User: What is the target, and where does the binder sit?

Advisor: It is a PaaI family thioesterase from Thermomonosporaceae. The binder, a nanobody, sits on several strands and their adjoining loops. All structures and outcomes here come from computation, with no experimental measurement.

User: These are the sequences, numbered sequentially rather than by an antibody scheme.

Target: MSGVTVKPEEILRDNFAPWVLELGLVPEEVGEDGAVLRLPWSERLAREGGALSGQALMAAADTTVVIAVSAAKGAFVPMTTVQLSTSFQRPVVGRDVLVHARLTKLGRTLAFAEIDMTADSKIVAHATAVYAIIG

Starting nanobody: QVQLVESGGGLVQPRGSLRLSCAASGFISSGRLMSWYRQAPGKEREMVSTIQLILGYTNYSDSVKGRFTISRDNAKNTVYLHMNSLKPEDTAVYYCNADDGYDDPWGQGTQVTVSS

Predicted structure:
Amino acid sequence: MSGVTVKPEEILRDNFAPWVLELGLVPEEVGEDGAVLRLPWSERLAREGGALSGQALMAAADTTVVIAVSAAKGAFVPMTTVQLSTSFQRPVVGRDVLVHARLTKLGRTLAFAEIDMTADSKIVAHATAVYAIIG
Amino acid sequence: QVQLVESGGGLVQPRGSLRLSCAASGFISSGRLMSWYRQAPGKEREMVSTIQLILGYTNYSDSVKGRFTISRDNAKNTVYLHMNSLKPEDTAVYYCNADDGYDDPWGQGTQVTVSS
Repeated sequence: MSGVTVKPEEILRDNFAPWVLELGLVPEEVGEDGAVLRLPWSERLAREGGALSGQALMAAADTTVVIAVSAAKGAFVPMTTVQLSTSFQRPVVGRDVLVHARLTKLGRTLAFAEIDMTADSKIVAHATAVYAIIG
Repeated sequence: QVQLVESGGGLVQPRGSLRLSCAASGFISSGRLMSWYRQAPGKEREMVSTIQLILGYTNYSDSVKGRFTISRDNAKNTVYLHMNSLKPEDTAVYYCNADDGYDDPWGQGTQVTVSS
């Protein structure tokens, strides 16, 4: 058990590829069972036709789960994505997305997550994910 | 199929308080977004507050932030809107909404009137 509060901004800064950092994710809440990060709207993340790309949503979901697992463990832990399955339910145009990741199971070697993404007070995407914890 | 029933509306004096309830029947998943909206006569319906049930993350419109609180009771399948420091501008029909990304049913609404 750790008495140290995880600093998600530092985890983001120190542990992700530069293009992931360019998403500009902003931690909104981080708790023992999950995390909420905000993906700011950016035209550079939109696909042809103007809606936010599914790749940006998937990258935001994946990154948010890493923050949630690290917070639950009390420090950044190396992990690798085993599975991320995403349903894109509504297009997003010109709105920030809130990424809500809850850890449904957190074991020694595997973490399981459920993710909902919301924009403009509507659910826009849903995902499930599995991560292997290394170390 | 989810059905929503709002209650708790009524007539209240300025600076008063009121608690609205939205009782859901049917199955509610943890991933559902529950919201309160309001509509004053002649105006567009506007978001008041949301709660994402996966983690309980709440959001508020600027006009109500600091005065209203959304909360939930999962055992009762009920979401509440605690309204404090009420103003005449808060007079509206308040609607509950539940969204799972596929369906977003609405309740019938409950009237809140803040007298002058």

The first candidate carries L33W and T50S. Binder Leu33 in CDR1 rests against target Ser121, Lys122 and Ile123, while Thr50 in CDR2 grazes Ser121. What happens?

Advisor: It scores far below the starting design, with no reliable binding pose. Tryptophan may be too bulky here, though the two mutations cannot be judged separately.

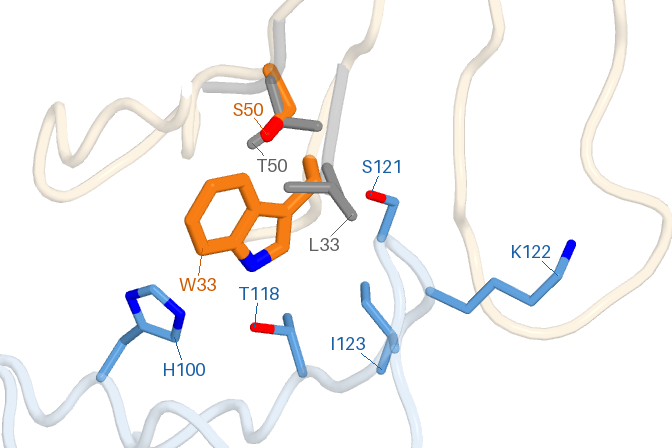
L33W and T50S overlaid on the earlier pose near target Ser121, Lys122 and Ile123, with old side chains gray, new ones orange and target residues blue. Here and below, any dashes link polar atoms that lie close in one sampled model; the text follows the consensus of the predictions, so the two can differ.

User: What about L33R with L55I? Besides Leu33, this replaces CDR2's Leu55, which lies against target Gly34, Ala35 and Arg102.

Advisor: The pair ranks far worse, and its placement is uncertain. Arginine would bring positive charge beside target Lys122, and isoleucine's earlier branching might fit poorly.

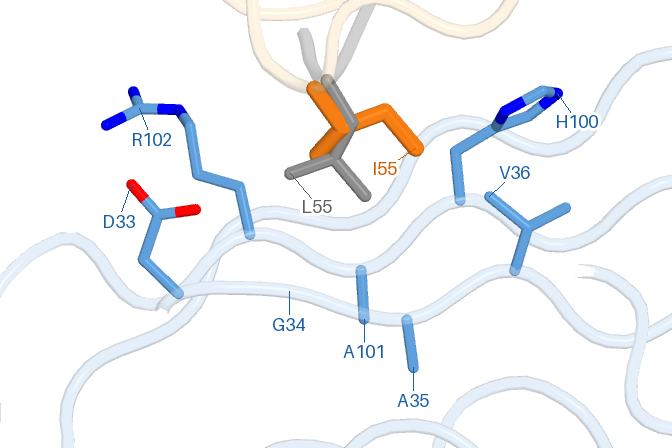
L55I beside target Gly34, Ala35 and Arg102.

User: And Y57G with D100L? Binder Tyr57 in CDR2 covers target Glu28, Glu29, Val36, Leu98 and His100. Asp100 in CDR3 only brushes Gln89 and Ile123.

Advisor: This is expected to hurt badly. No dependable complex emerges, plausibly because glycine cannot replace the ring's broad contact surface.

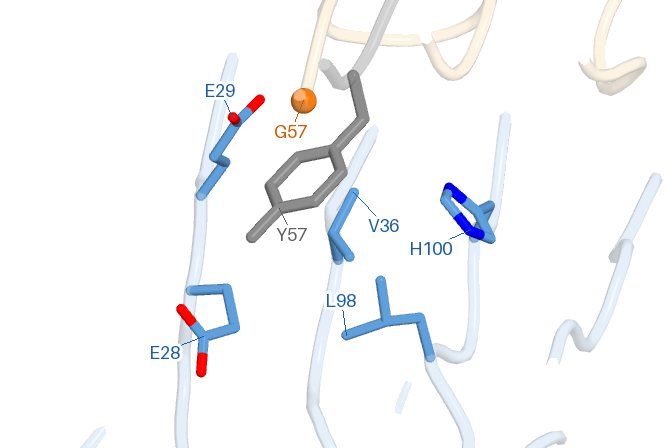
Y57G with target Glu28, Glu29, Val36, Leu98 and His100.

User: How do S35K and D104N fare? Binder Ser35 in CDR1 has no lasting contact, and Asp104 in CDR3 forms a salt bridge with target Lys122.

Advisor: They underperform heavily in silico, leaving the pose unresolved. The salt bridge cannot survive, but a long, charged lysine at binder position 35 could equally be responsible.

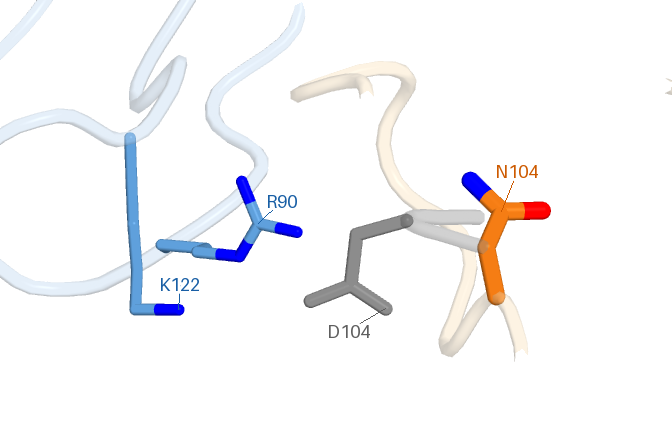
D104N overlaid on the earlier pose near target Arg90 and Lys122.

User: Consider S30V and T50E. Binder Ser30 in CDR1 hydrogen-bonds to target Arg102, and Thr50 sits at the edge of Ser121.

Advisor: The score falls far below the start, without a trustworthy pose. Valine lacks serine's hydroxyl, and glutamate may bury an unpaired charge.

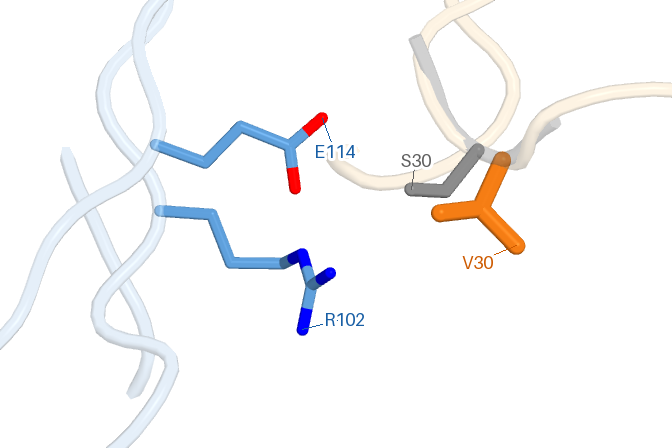
S30V overlaid on the earlier pose near target Arg102 and Glu114.

User: What if Y57H accompanies D99Q? Tyr57 spans the patch around target Val36. CDR3's Asp99 makes a salt bridge with target Arg90 and a hydrogen bond to the Ile123 backbone.

Advisor: That ranks much worse, and the nanobody cannot be placed with confidence. Histidine offers a smaller ring and glutamine no charge, so both contacts may suffer.

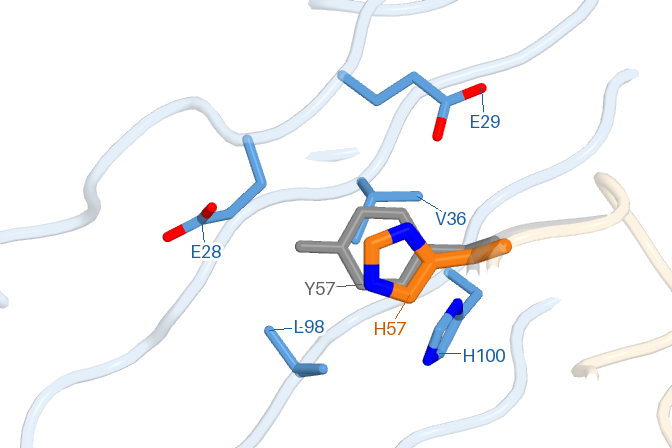
Y57H among target Glu28, Glu29, Val36, Leu98 and His100.

User: What do R32I and D104Y do? Binder Arg32 in CDR1 lightly touches target Asp116 and Ile123, and Asp104 pairs with Lys122.

Advisor: They are expected to hurt greatly, and no convincing pose results. Each removes a charge near an opposite one on the target, though which matters more is unclear.

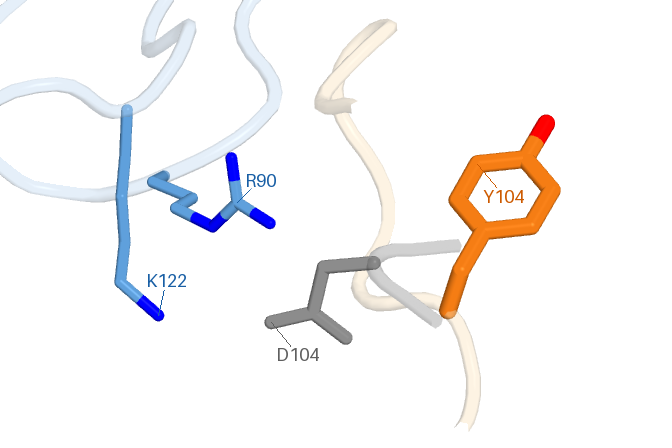
D104Y near target Arg90 and Lys122.

User: And D99S with Y102R? Binder Asp99 holds target Arg90 and Ile123, while CDR3's Tyr102 leans on Gln89.

Advisor: This candidate scores far below the start and has no settled pose. Losing an acid while adding a base probably suits the area around target Arg90 poorly.

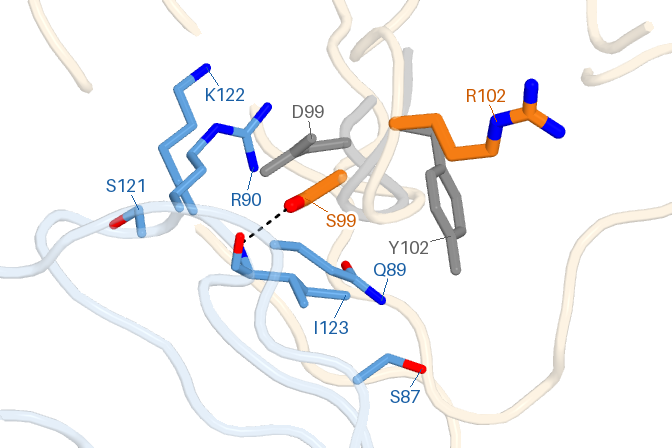
D99S and Y102R near target Gln89, Arg90 and Ile123.

User: How about L55H with D99I, replacing the leucine beside target Gly34 and the aspartate paired with Arg90?

Advisor: It underperforms severely in silico, with no credible docking. Isoleucine's side chain can make neither of the aspartate's polar bonds, which may be explanation enough.

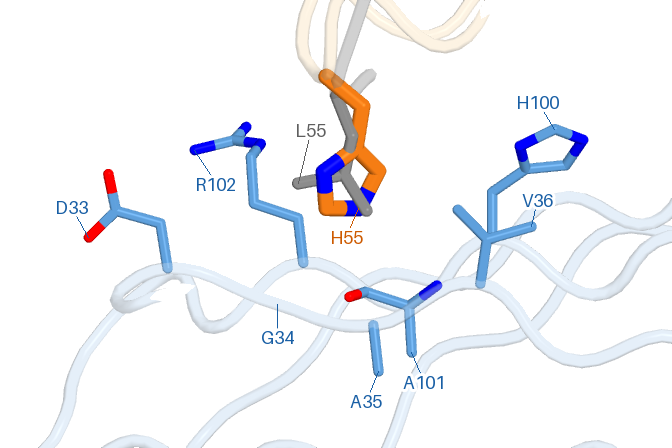
L55H overlaid on the earlier pose near target Gly34, Ala35 and Arg102.

User: Take D99N and G101K. Binder Asp99 bridges to target Arg90, and CDR3's Gly101 skims Gln89, Arg90 and Ile123.

Advisor: The ranking is far worse and the pose unreliable, so the start remains the best design so far. Asparagine keeps aspartate's shape without its charge, and lysine may repel target Arg90.

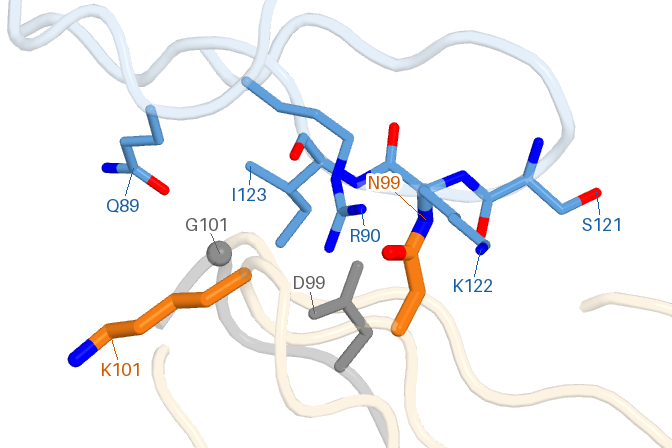
D99N and G101K near target Gln89, Arg90 and Ile123.

User: What about Q52M with D104S? Binder Gln52 in CDR2 touches target His100 and hydrogen-bonds to Asp116, while Asp104 pairs with Lys122.

Advisor: This outperforms the start in silico and becomes the best design so far. Met52 lies against target His100 and Asp116, and Ser104 just brushes Arg90. Binder Arg32 gains salt bridges to target Glu114 and Asp116, plus a hydrogen bond to His126. Meanwhile, binder Leu33 leaves Ser121 and Lys122, and Ile54 leaves His100.

Methionine may free target Asp116 to pair with Arg32, although neither mutation is isolated. The salt bridge to Lys122 appears dispensable in this setting.

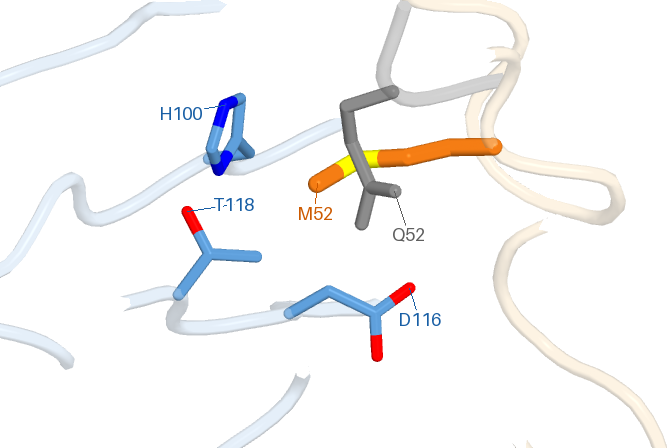
Q52M with target His100, Asp116 and Thr118.

User: On that design, what do D99N and G101Y do? Binder Asp99 still holds target Arg90 and Ile123, and Gly101 barely reaches those residues and Gln89.

Advisor: They score far below the best design so far, with no dependable pose. The lost charge is again a suspect, and tyrosine may crowd a loop suited to glycine.

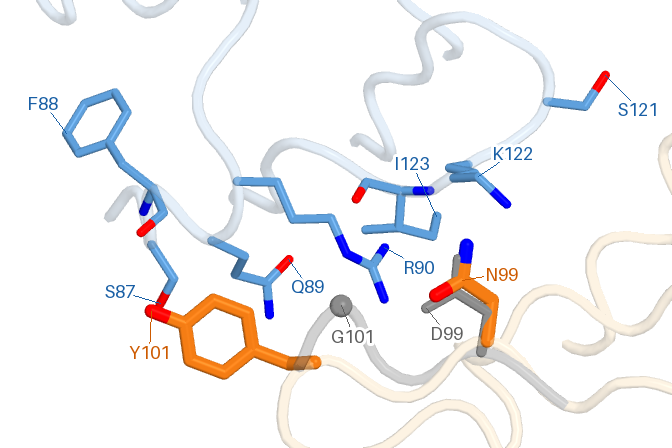
D99N and G101Y overlaid on the earlier pose near target Gln89, Arg90 and Ile123.

User: And I54Q with L55R? Binder Ile54 now has no stable contact. Leu55 touches target His100, Arg102, Glu114, Ile115 and Asp116, and its backbone hydrogen-bonds to Arg102.

Advisor: The pair is expected to help and is carried forward. Gln54 rests on target Arg102. Arg55 forms salt bridges with Glu29 and Asp33, hydrogen-bonds to the Gly34 backbone, and lies along Asp33, Gly34 and Arg102. Binder Leu33 regains Ser121 and Lys122, while Arg32 loses Glu114 and His126.

Arginine's length and charge seem well matched to this acidic edge, though glutamine may share the credit.

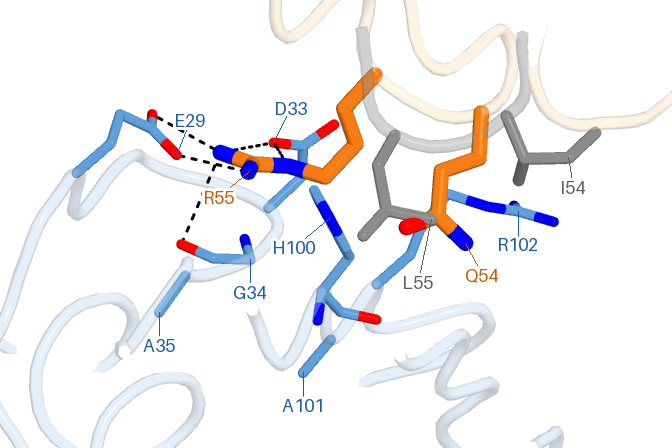
L55R and I54Q near target Glu29, Asp33, Gly34 and Arg102, with the old binder overlaid on the new pose.

User: What follows from Q54S and D99I? Binder Gln54 contacts target Arg102, and Asp99 holds Arg90 and Ile123.

Advisor: The candidate ranks far worse, with no clear pose. Serine may fall short of Arg102, but losing Asp99 is the recurring feature.

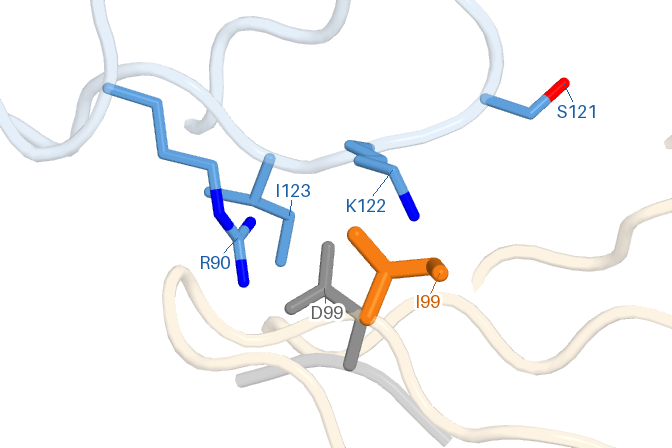
D99I overlaid on the earlier pose near target Arg90, Lys122 and Ile123.

User: How do G31I and S35N compare? In CDR1, Gly31 has no persistent contact, and Ser35 now grazes target Ser121.

Advisor: They score above the best design so far, and both are kept. Asn35 hydrogen-bonds to the target Ser121 backbone. Binder Thr50 gains a hydrogen bond to Ser121, Gln54 gains one to Arg102, and Asp99 settles against Lys122.

Asparagine probably adds useful reach without lysine's length and charge. Ile31 makes no lasting contact, so any contribution from it is unexplained.

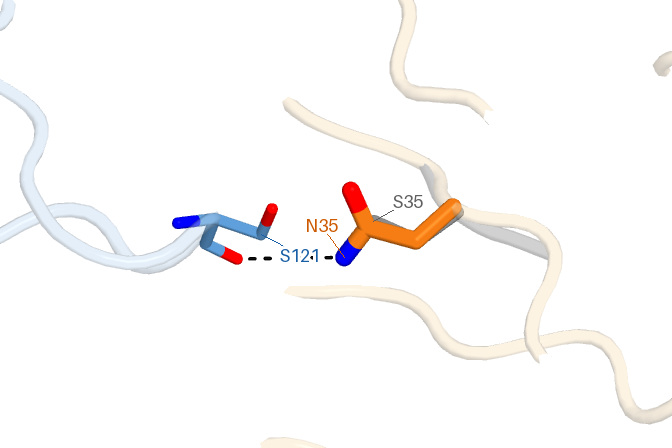
S35N beside target Ser121.

User: What about R55Y with G101S? Binder Arg55 pairs with target Glu29 and Asp33, and Gly101 sits lightly by Gln89, Arg90 and Ile123.

Advisor: This underperforms the best design so far by a wide margin in silico. Tyr55 touches target Gly34, Val36, Ala101 and Arg102 and hydrogen-bonds to the Ala35 backbone. Ser101 hydrogen-bonds to Gln89 and touches Ile123. Binder Tyr57 gains Leu98, but Gln54 loses its packing against Arg102, and Tyr102 its hydrogen bond to Gln89.

The new contacts probably cannot replace arginine's salt bridges, though serine may also disturb CDR3.

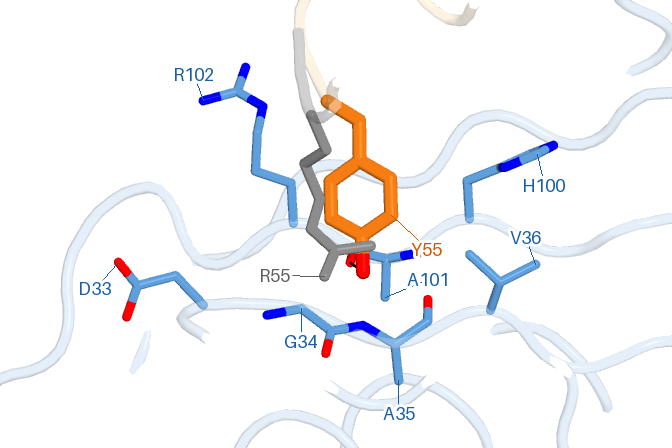
R55Y near target Gly34, Ala35, Val36 and Arg102.

User: Which design is best overall?

Advisor: The one carrying G31I, S35N, Q52M, I54Q, L55R and D104S. It ranks far better than the start, with a confidently predicted interface.

Final nanobody: QVQLVESGGGLVQPRGSLRLSCAASGFISSIRLMNWYRQAPGKEREMVSTIMLQRGYTNYSDSVKGRFTISRDNAKNTVYLHMNSLKPEDTAVYYCNADDGYDSPWGQGTQVTVSS

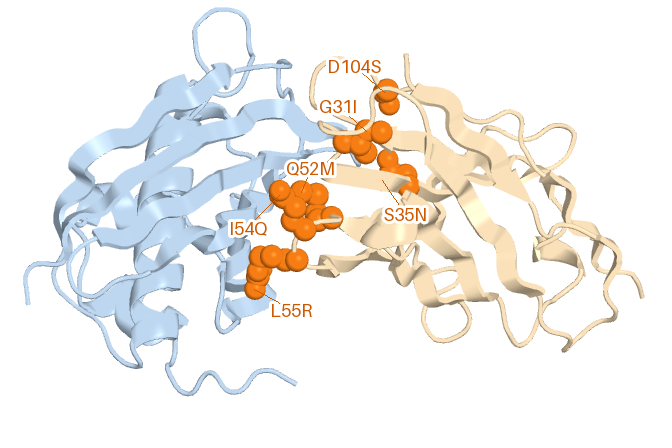
The whole final complex, with the target pale blue, the binder pale orange and side chains that differ from the start as orange spheres.

User: What does this target want from a binder?

Advisor: The predictions favor complementary charges: binder Asp99 against target Arg90, Arg55 against Glu29 and Asp33, and Arg32 against Asp116.

Between these, they favor hydrophobic and aromatic packing: binder Leu33 on target Ser121 through Ile123, Met52 on His100, Asp116 and Thr118, and Tyr57 on Glu29, Val36 and His100. Neutral hydrogen-bonding groups complete the interface, with binder Asn35 and Thr50 at target Ser121, Gln54 at Arg102, and Tyr102 at Gln89.

All mutations came in pairs, so individual preferences remain inferences. Still, the predictions argue against shrinking binder Tyr57, putting large or charged side chains in place of Leu33, giving up Arg55 or enlarging Gly101. Most consistently, they disfavor replacing Asp99, since every candidate without it ranks far worse.